The target is a PIN domain-containing protein from a Cyclobacteriaceae bacterium: MEKLFLDTNLLLDFVLDRKPFSDQAERIIQLRFTHKKRLFTSALSIANVAYVVRKAGQNPFQVIAEMMDWVEIVNLTKAEFSQTIKSTFKDFEDALQFYTALEVGADVIITRDLKDFSSSSIPVNSPTQYLRTIKE

The starting nanobody, numbered sequentially like the target: QVQLQESGGGLVQPGGSLRLSCAASGSIDNVWKTGWYRQTPGNQRELVATIFIVGNTRYADSLKGRFTISRENAENTVYLQMNSLKPEDTAIYYCKYEFLRGVYGLDIYWGQGTQVTVSS

A model of the two together, with the target as the first chain:
Amino acid sequence: MEKLFLDTNLLLDFVLDRKPFSDQAERIIQLRFTHKKRLFTSALSIANVAYVVRKAGQNPFQVIAEMMDWVEIVNLTKAEFSQTIKSTFKDFEDALQFYTALEVGADVIITRDLKDFSSSSIPVNSPTQYLRTIKE
Amino acid sequence: QVQLQESGGGLVQPGGSLRLSCAASGSIDNVWKTGWYRQTPGNQRELVATIFIVGNTRYADSLKGRFTISRENAENTVYLQMNSLKPEDTAIYYCKYEFLRGVYGLDIYWGQGTQVTVSS
Repeated sequence: MEKLFLDTNLLLDFVLDRKPFSDQAERIIQLRFTHKKRLFTSALSIANVAYVVRKAGQNPFQVIAEMMDWVEIVNLTKAEFSQTIKSTFKDFEDALQFYTALEVGADVIITRDLKDFSSSSIPVNSPTQYLRTIKE
Repeated sequence: QVQLQESGGGLVQPGGSLRLSCAASGSIDNVWKTGWYRQTPGNQRELVATIFIVGNTRYADSLKGRFTISRENAENTVYLQMNSLKPEDTAIYYCKYEFLRGVYGLDIYWGQGTQVTVSS
């Protein structure tokens, strides 16, 4: 089964219904059911979602509990930080997310911010780009 | 081939509560999301609440904390619990079901609507 690593903004687009991006975020999540894709994100992304949804007036405990039903959370360990420190990425958080995606064996990173992952050896697609590759 | 039956509307005093229900009949595999919308005369339907098959919920900002959407999968029924009702909640309430159809498609079904009237 293909493993999709979802960045923080895709999760927020869905949870907070951020137009015009939320429709495509929904379609990515639907692939878990229609195409048996496995959806992953980092523990860092989950913490960021919790922070943002609280500031938006939602209950982060409820939101994260609901999200755990459909996205698999990848832990952050010292190994990811060590790899990040040695990386050629310009942004520390982007590198950390990349090495988390590597740890789980992700086949693709799904993000609206393609340039943030320009150093990635894992294929990086926007939601729109990835959805164009889906047959049927 | 899917039919929706709403119930639970009616007249209620300000501060009161109602529970709307919407039962779907027919083939109900592949539900993606269900929800409630409302409409006042001369206005477009507006979102009240949505619940996704994956459990996530959405609510209109103005309804924060007063309304709760829930689903009973065994009966294929979606509920809207409406508390602390105000006159501005007076509207026709419609349930909506969206079913997955292939990669890019959704089949959308609407109920016929149930009237909610909040007045003293």

Every structure and binding outcome here is a prediction, and nothing has been measured.

The first mutant is V54L, in the binder's CDR2. The starting design, which serves as the running best, cannot be placed reliably on the target, so V54 has no known partners. After V54L, the binder is predicted to lose affinity relative to the running best. Leucine adds a carbon and moves the branch outward, but the placement stays uncertain and offers no explanation.

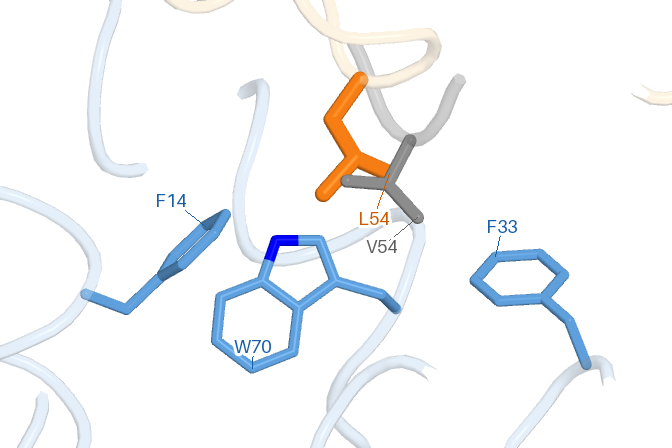
V54L is shown near target F14, F33 and W70, with the old side chain gray, the new one orange and target residues blue. In every panel, a dashed line is a polar contact in that particular model; only those that persist from model to model count as bonds in the text.

G55L+R58S+Y104E changes two CDR2 residues and one in CDR3, none with established contacts. With the running best as the baseline, the combination lowers predicted affinity. It restricts a flexible glycine, removes a positive charge and swaps a ring for an acid, but with no dependable pose, these effects cannot be separated.

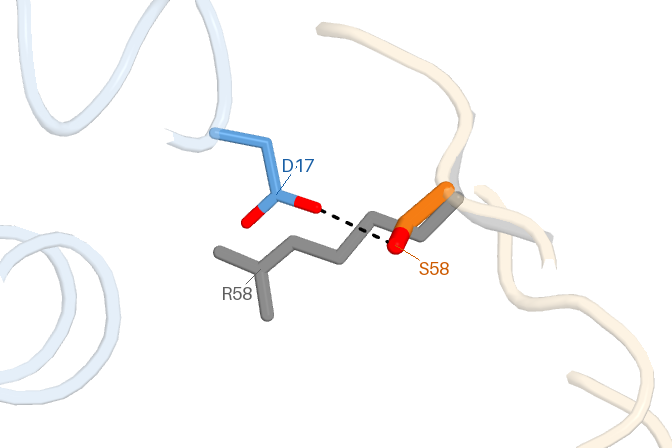
An overlay shows R58S with target D17.

V54G+R58K+V103P strips one CDR2 side chain, exchanges one base for another and puts proline in CDR3, again where the old partners are unknown. This mutant should bind the target less avidly than the running best. It too lacks a settled position, so no single replacement can be blamed.

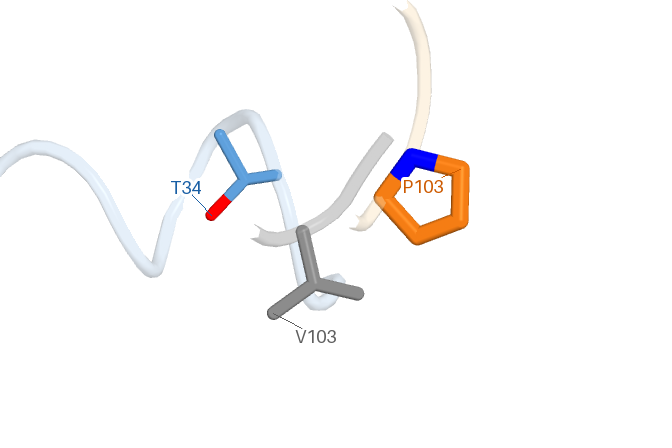
An overlay shows V103P with target T34.

R58S is next tried alone, removing a long, positive CDR2 side chain whose contacts are undetermined. After R58S, the binder is expected to show a loss in affinity. No trustworthy interface emerges, though the result suggests that arginine's reach or charge is useful.

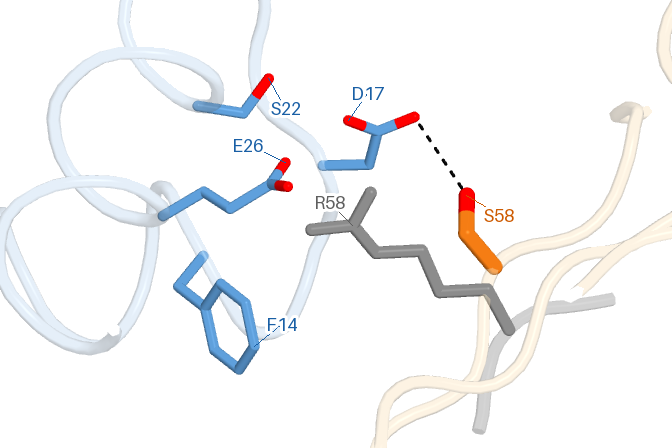
R58S is shown with target F14, D17, S22 and E26.

R58G removes the same arginine's side chain altogether. Against the running best, it lowers computed affinity. The pose remains unresolved, but serine and glycine point the same way: a small, neutral residue seems a poor substitute here.

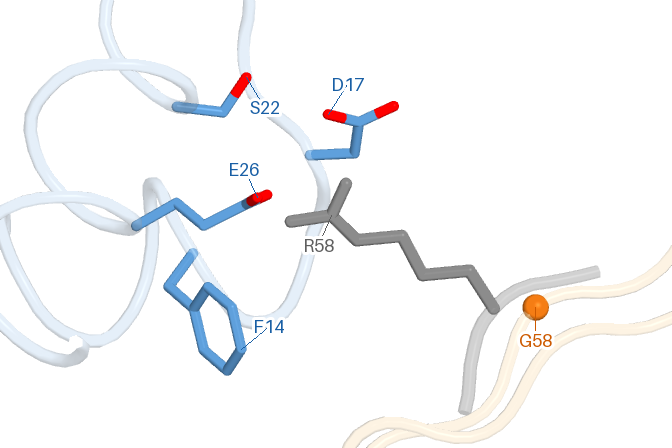
R58G is shown with target F14, D17, S22 and E26.

F52K+V54I+V103N alters three hydrophobic residues, two in CDR2 and one in CDR3, all without assigned partners. The mutant should bind less avidly than the running best. Making two of them polar could cost nonpolar contact, but there is no reliable structure to check this against.

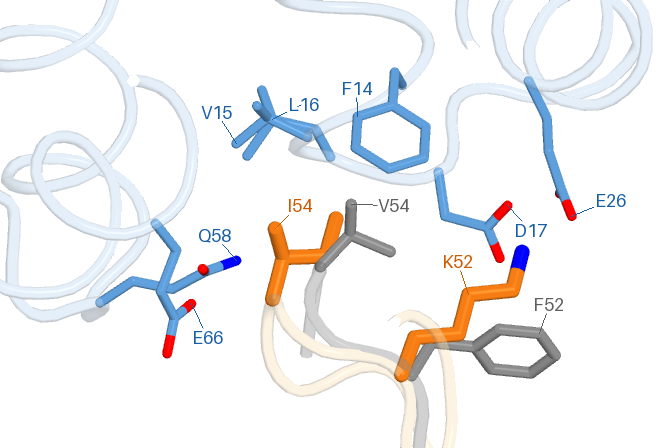
An overlay shows V54I and F52K among target residues including F14, D17, E26 and E66.

V54M puts methionine in place of the CDR2 valine, whose contacts are still unknown. After V54M, the binder is predicted to gain affinity over the running best. A well-defined pose now appears, with M54 nestled against target F14, F33 and W70. Methionine is long, flexible and unbranched, so it probably fits among these rings in a way that valine and leucine cannot. Hydrophobicity alone is evidently not enough. This mutant becomes the running best.

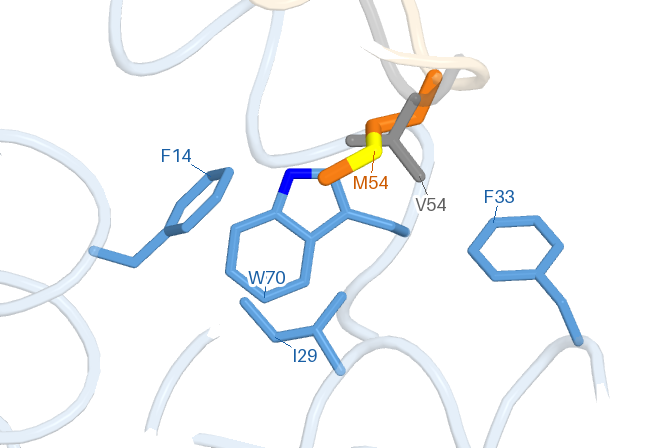
V54M is shown with target F14, I29, F33 and W70.

R58N+V103R+Y104W replaces three interface residues. In CDR2, R58 forms salt bridges with target D17 and E26 and a hydrogen bond to the backbone of target F14. In CDR3, V103 rests against target H35, I134 and E136, with a backbone hydrogen bond to the last, while Y104 lies against target R27 and hydrogen bonds to the backbone of target L131. With the running best as the baseline, the combination sharply lowers predicted affinity. The defined pose disappears. Asparagine cannot form salt bridges, which may also explain the earlier losses at binder position 58, although the two bulkier CDR3 residues could contribute.

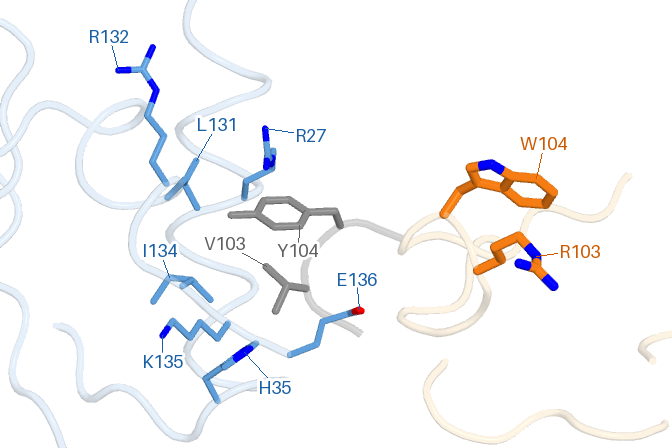
An overlay shows V103R and Y104W with target residues including R27, H35, L131 and E136.

K33G+M54V+L100P touches all three binder loops. K33 in CDR1 pairs with target E26, M54 sits in the target's aromatic cluster, and L100 in CDR3 leans on target Q30 and T34. This mutant should bind far less avidly than the running best. It can no longer be placed with confidence. Undoing V54M might suffice for that, but a salt bridge is also removed and the CDR3 backbone constrained.

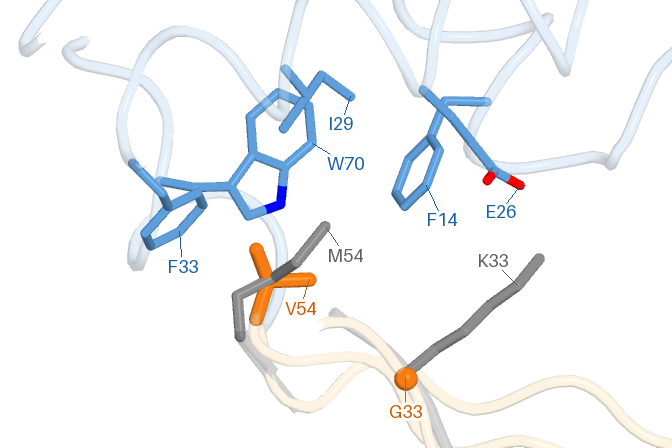
An overlay shows M54V and K33G with target F14, E26, I29, F33 and W70.

M54N+R58K+V103E changes the methionine among the target's rings, the arginine bridging target D17 and E26, and the valine beside target E136. After these replacements, the binder is expected to suffer a large loss in affinity. Again no dependable pose remains. Each is a plausible cause: asparagine is too polar for an aromatic patch, lysine keeps the charge but offers fewer hydrogen bonds, and glutamate may repel target E136.

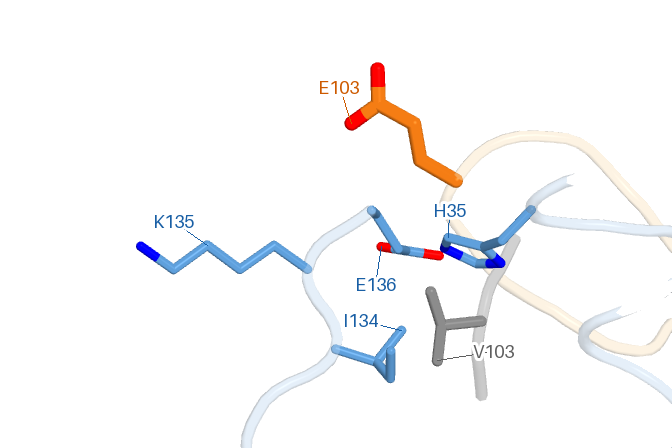
An overlay shows V103E with target H35, I134, K135 and E136.

R101I replaces a CDR3 arginine that only grazes target E136. Relative to the running best, it greatly lowers computed affinity. The binder's placement becomes uncertain, which the loss of so faint a contact does not explain. The arginine may matter for the loop's shape or overall charge.

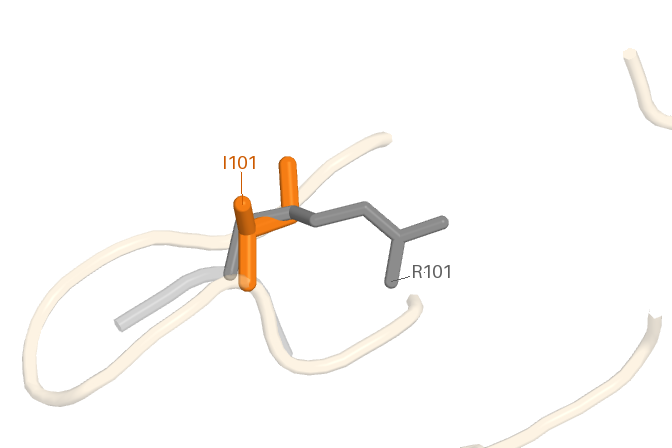
An overlay shows R101I, with no target residue close enough to be drawn.

I53L+N56W+V103P changes two CDR2 residues and one in CDR3. I53 touches target F33, N56 touches target F14 and hydrogen bonds to target W70, and V103 meets target H35, I134 and E136. This mutant should bind the target more avidly than the running best. L53 keeps its predecessor's contact, while W56 spreads across target F14, V15, E66 and M67, and P103 touches only target E136. Binder W32 loses contact with target I29, and binder R58 loses its bridge to target E26. Tryptophan's broad coverage of a largely nonpolar surface may outweigh these losses, though it is not tested alone. All three replacements are carried forward.

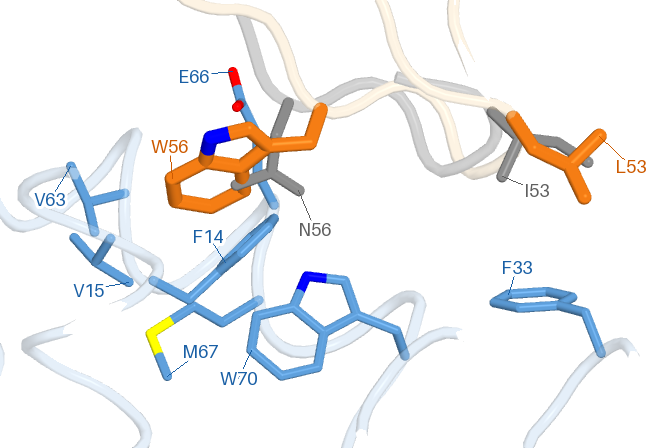
N56W and I53L are shown with target residues including F14, V15, F33, E66 and M67.

L106P replaces a CDR3 leucine that just brushes target Q30. After L106P, the binder is predicted to show a gain in affinity. P106 makes no lasting contact, and binder R101 now lies against target R27 despite their like charges. These contacts do not account for the gain, but proline may stiffen the loop in a useful shape. It joins the running best.

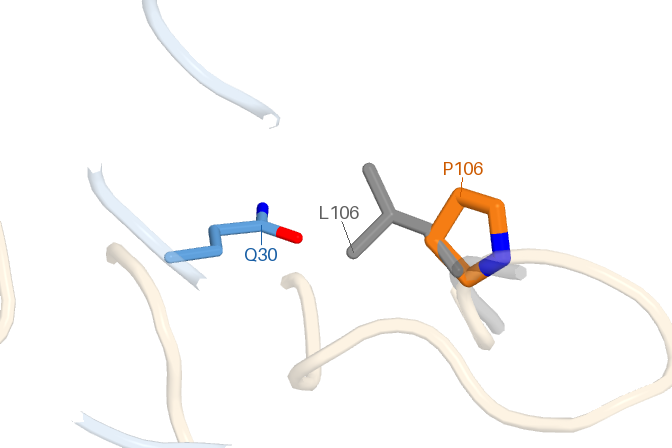
L106P is shown with target Q30.

L100K+R101I changes adjacent CDR3 residues. L100 lies against target Q30, F33 and T34, and R101 against target R27. With the running best as the baseline, the pair steeply lowers predicted affinity. K100 retains only target T34, while I101 touches target R27 and Q30 and makes a backbone hydrogen bond to the latter. Binder W56 trades target V63 for W70. Relieving the like-charge pairing apparently cannot offset other costs, perhaps including a charge placed where leucine was buried.

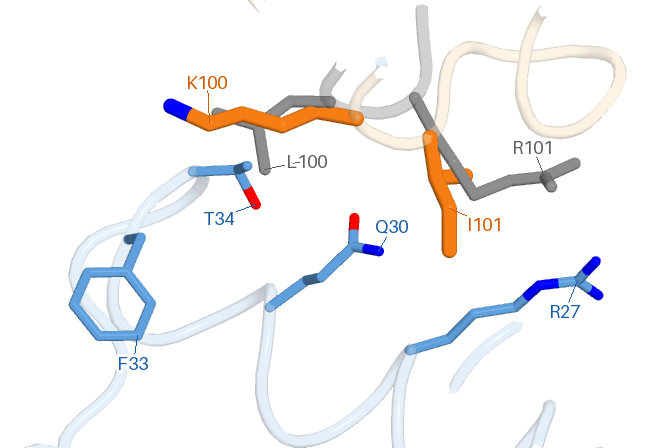
R101I and L100K are shown with target R27, Q30, F33 and T34.

L100K alone isolates the change to the leucine that meets target Q30, F33 and T34. This mutant should bind much less avidly than the running best. K100 still touches target F33 and forms a salt bridge with target D69, but the whole binder shifts. Binder F52, L53 and M54 lose their contacts with target E26, F33 and F14 respectively, while binder W32 moves onto target F14 and W70, and binder F52 onto target E66. The original site probably suits a nonpolar side chain, and a new salt bridge seems poor compensation for a disturbed interface.

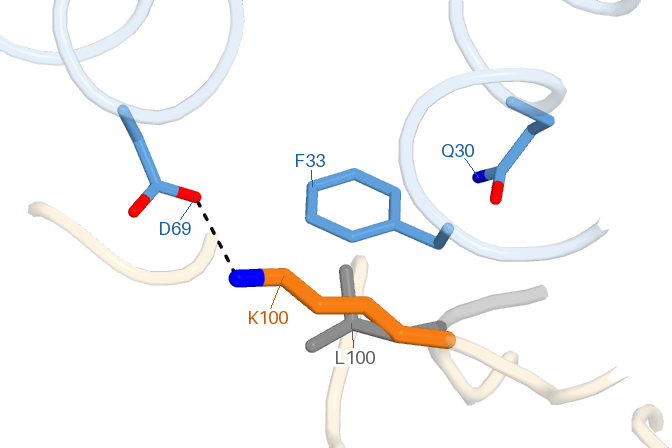
An overlay shows L100K with target Q30, F33 and D69.

D29S+G105D removes an acid from CDR1 and adds one to CDR3, at positions with no persistent target contact. After D29S+G105D, the binder is expected to gain affinity over the running best. S29 stays out of the interface, whereas D105 forms a salt bridge with target R27, and binder R101 no longer crowds that arginine. Binder R58 regains its bridge to target E26, the backbone of binder G102 hydrogen bonds to target Q30, and binder P103 reaches target H35. Better charge matching around target R27 is the likeliest reason, although D29S may contribute. Both replacements are kept.

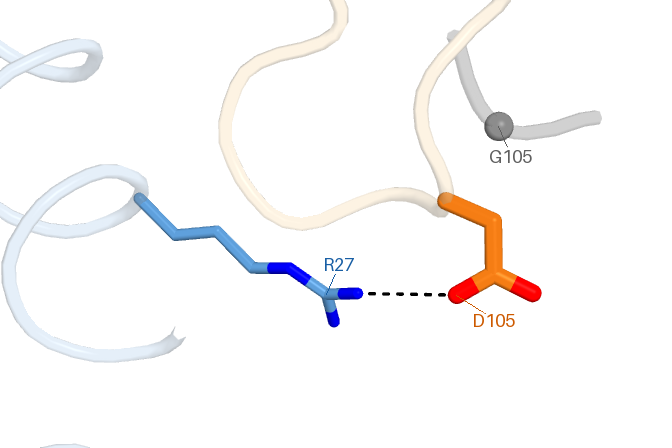
G105D is shown with target R27.

L100I+G102L reshapes CDR3 where L100 touches target Q30, F33 and T34 and G102 offers only its backbone hydrogen bond to target Q30. Against the running best, the pair raises predicted affinity. I100 keeps target Q30 and T34, and L102 settles against target R27 and L31. Binder P103 trades target H35 for E136, and binder Y104 gains a backbone hydrogen bond to target R27. The backbone bonding to target Q30 is lost, as is binder W56's contact with target V63. Leucine probably covers surface that glycine left bare while isoleucine keeps position 100 nonpolar, though their shares cannot be separated. Both are retained.

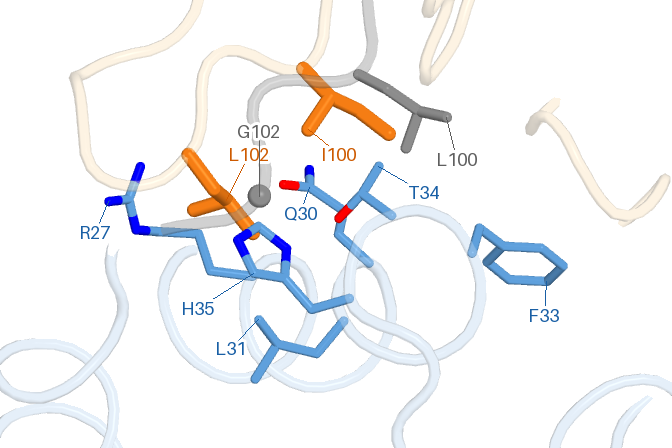
G102L and L100I are shown with target residues including R27, Q30, L31 and T34.

That mutant is the best overall, with a confidently modelled interface and far higher predicted affinity than the starting nanobody. It carries D29S+I53L+V54M+N56W+L100I+G102L+P103 in place of valine, along with G105D+L106P.

Its sequence is: QVQLQESGGGLVQPGGSLRLSCAASGSISNVWKTGWYRQTPGNQRELVATIFLMGWTRYADSLKGRFTISRENAENTVYLQMNSLKPEDTAIYYCKYEFIRLPYDPDIYWGQGTQVTVSS

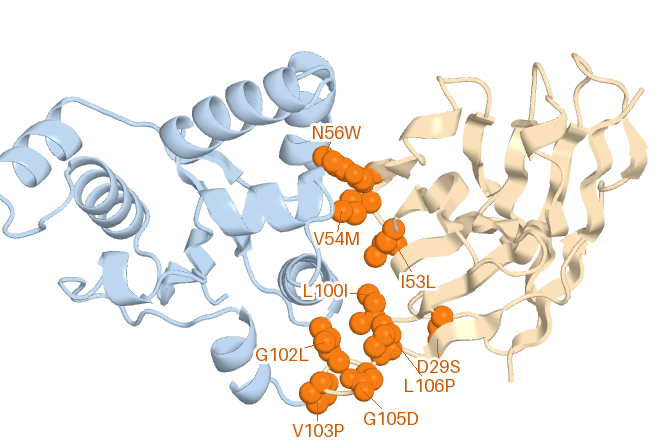
The final complex shows the target in pale blue, the binder in pale orange and side chains that differ from the start as orange spheres.

The predictions favor a binder that covers the target's aromatic patch of F14, F33 and W70 with well-fitted hydrophobic side chains. Flexible methionine at binder position 54 is the clearest preference. Around it, binder F52 meets target F14 and E26, binder L53 meets target F33, and the large ring of binder W56 extends to target V15, E66 and M67.

Beside that patch, the target's acids favor positive partners: binder R58 for target D17 and E26, and binder K33 for target E26. Binder W32 also hydrogen bonds to target E26 while lying along target I29, Q30 and F33.

In CDR3, the models favor aliphatic residues at binder positions 100 and 102, against target Q30 and T34 and target R27 and L31 respectively. Binder P103 and Y104 make backbone hydrogen bonds with target R27 and reach the target's tail around E136. Proline at binder position 106 appears to help indirectly. An acid at binder position 105 may complement target R27, though that bridge is not among the final model's main contacts.

The predictions argue against branched or polar residues at binder position 54, small neutral ones at 58, lysine at 100 and isoleucine at 101, even though the arginine there makes little contact.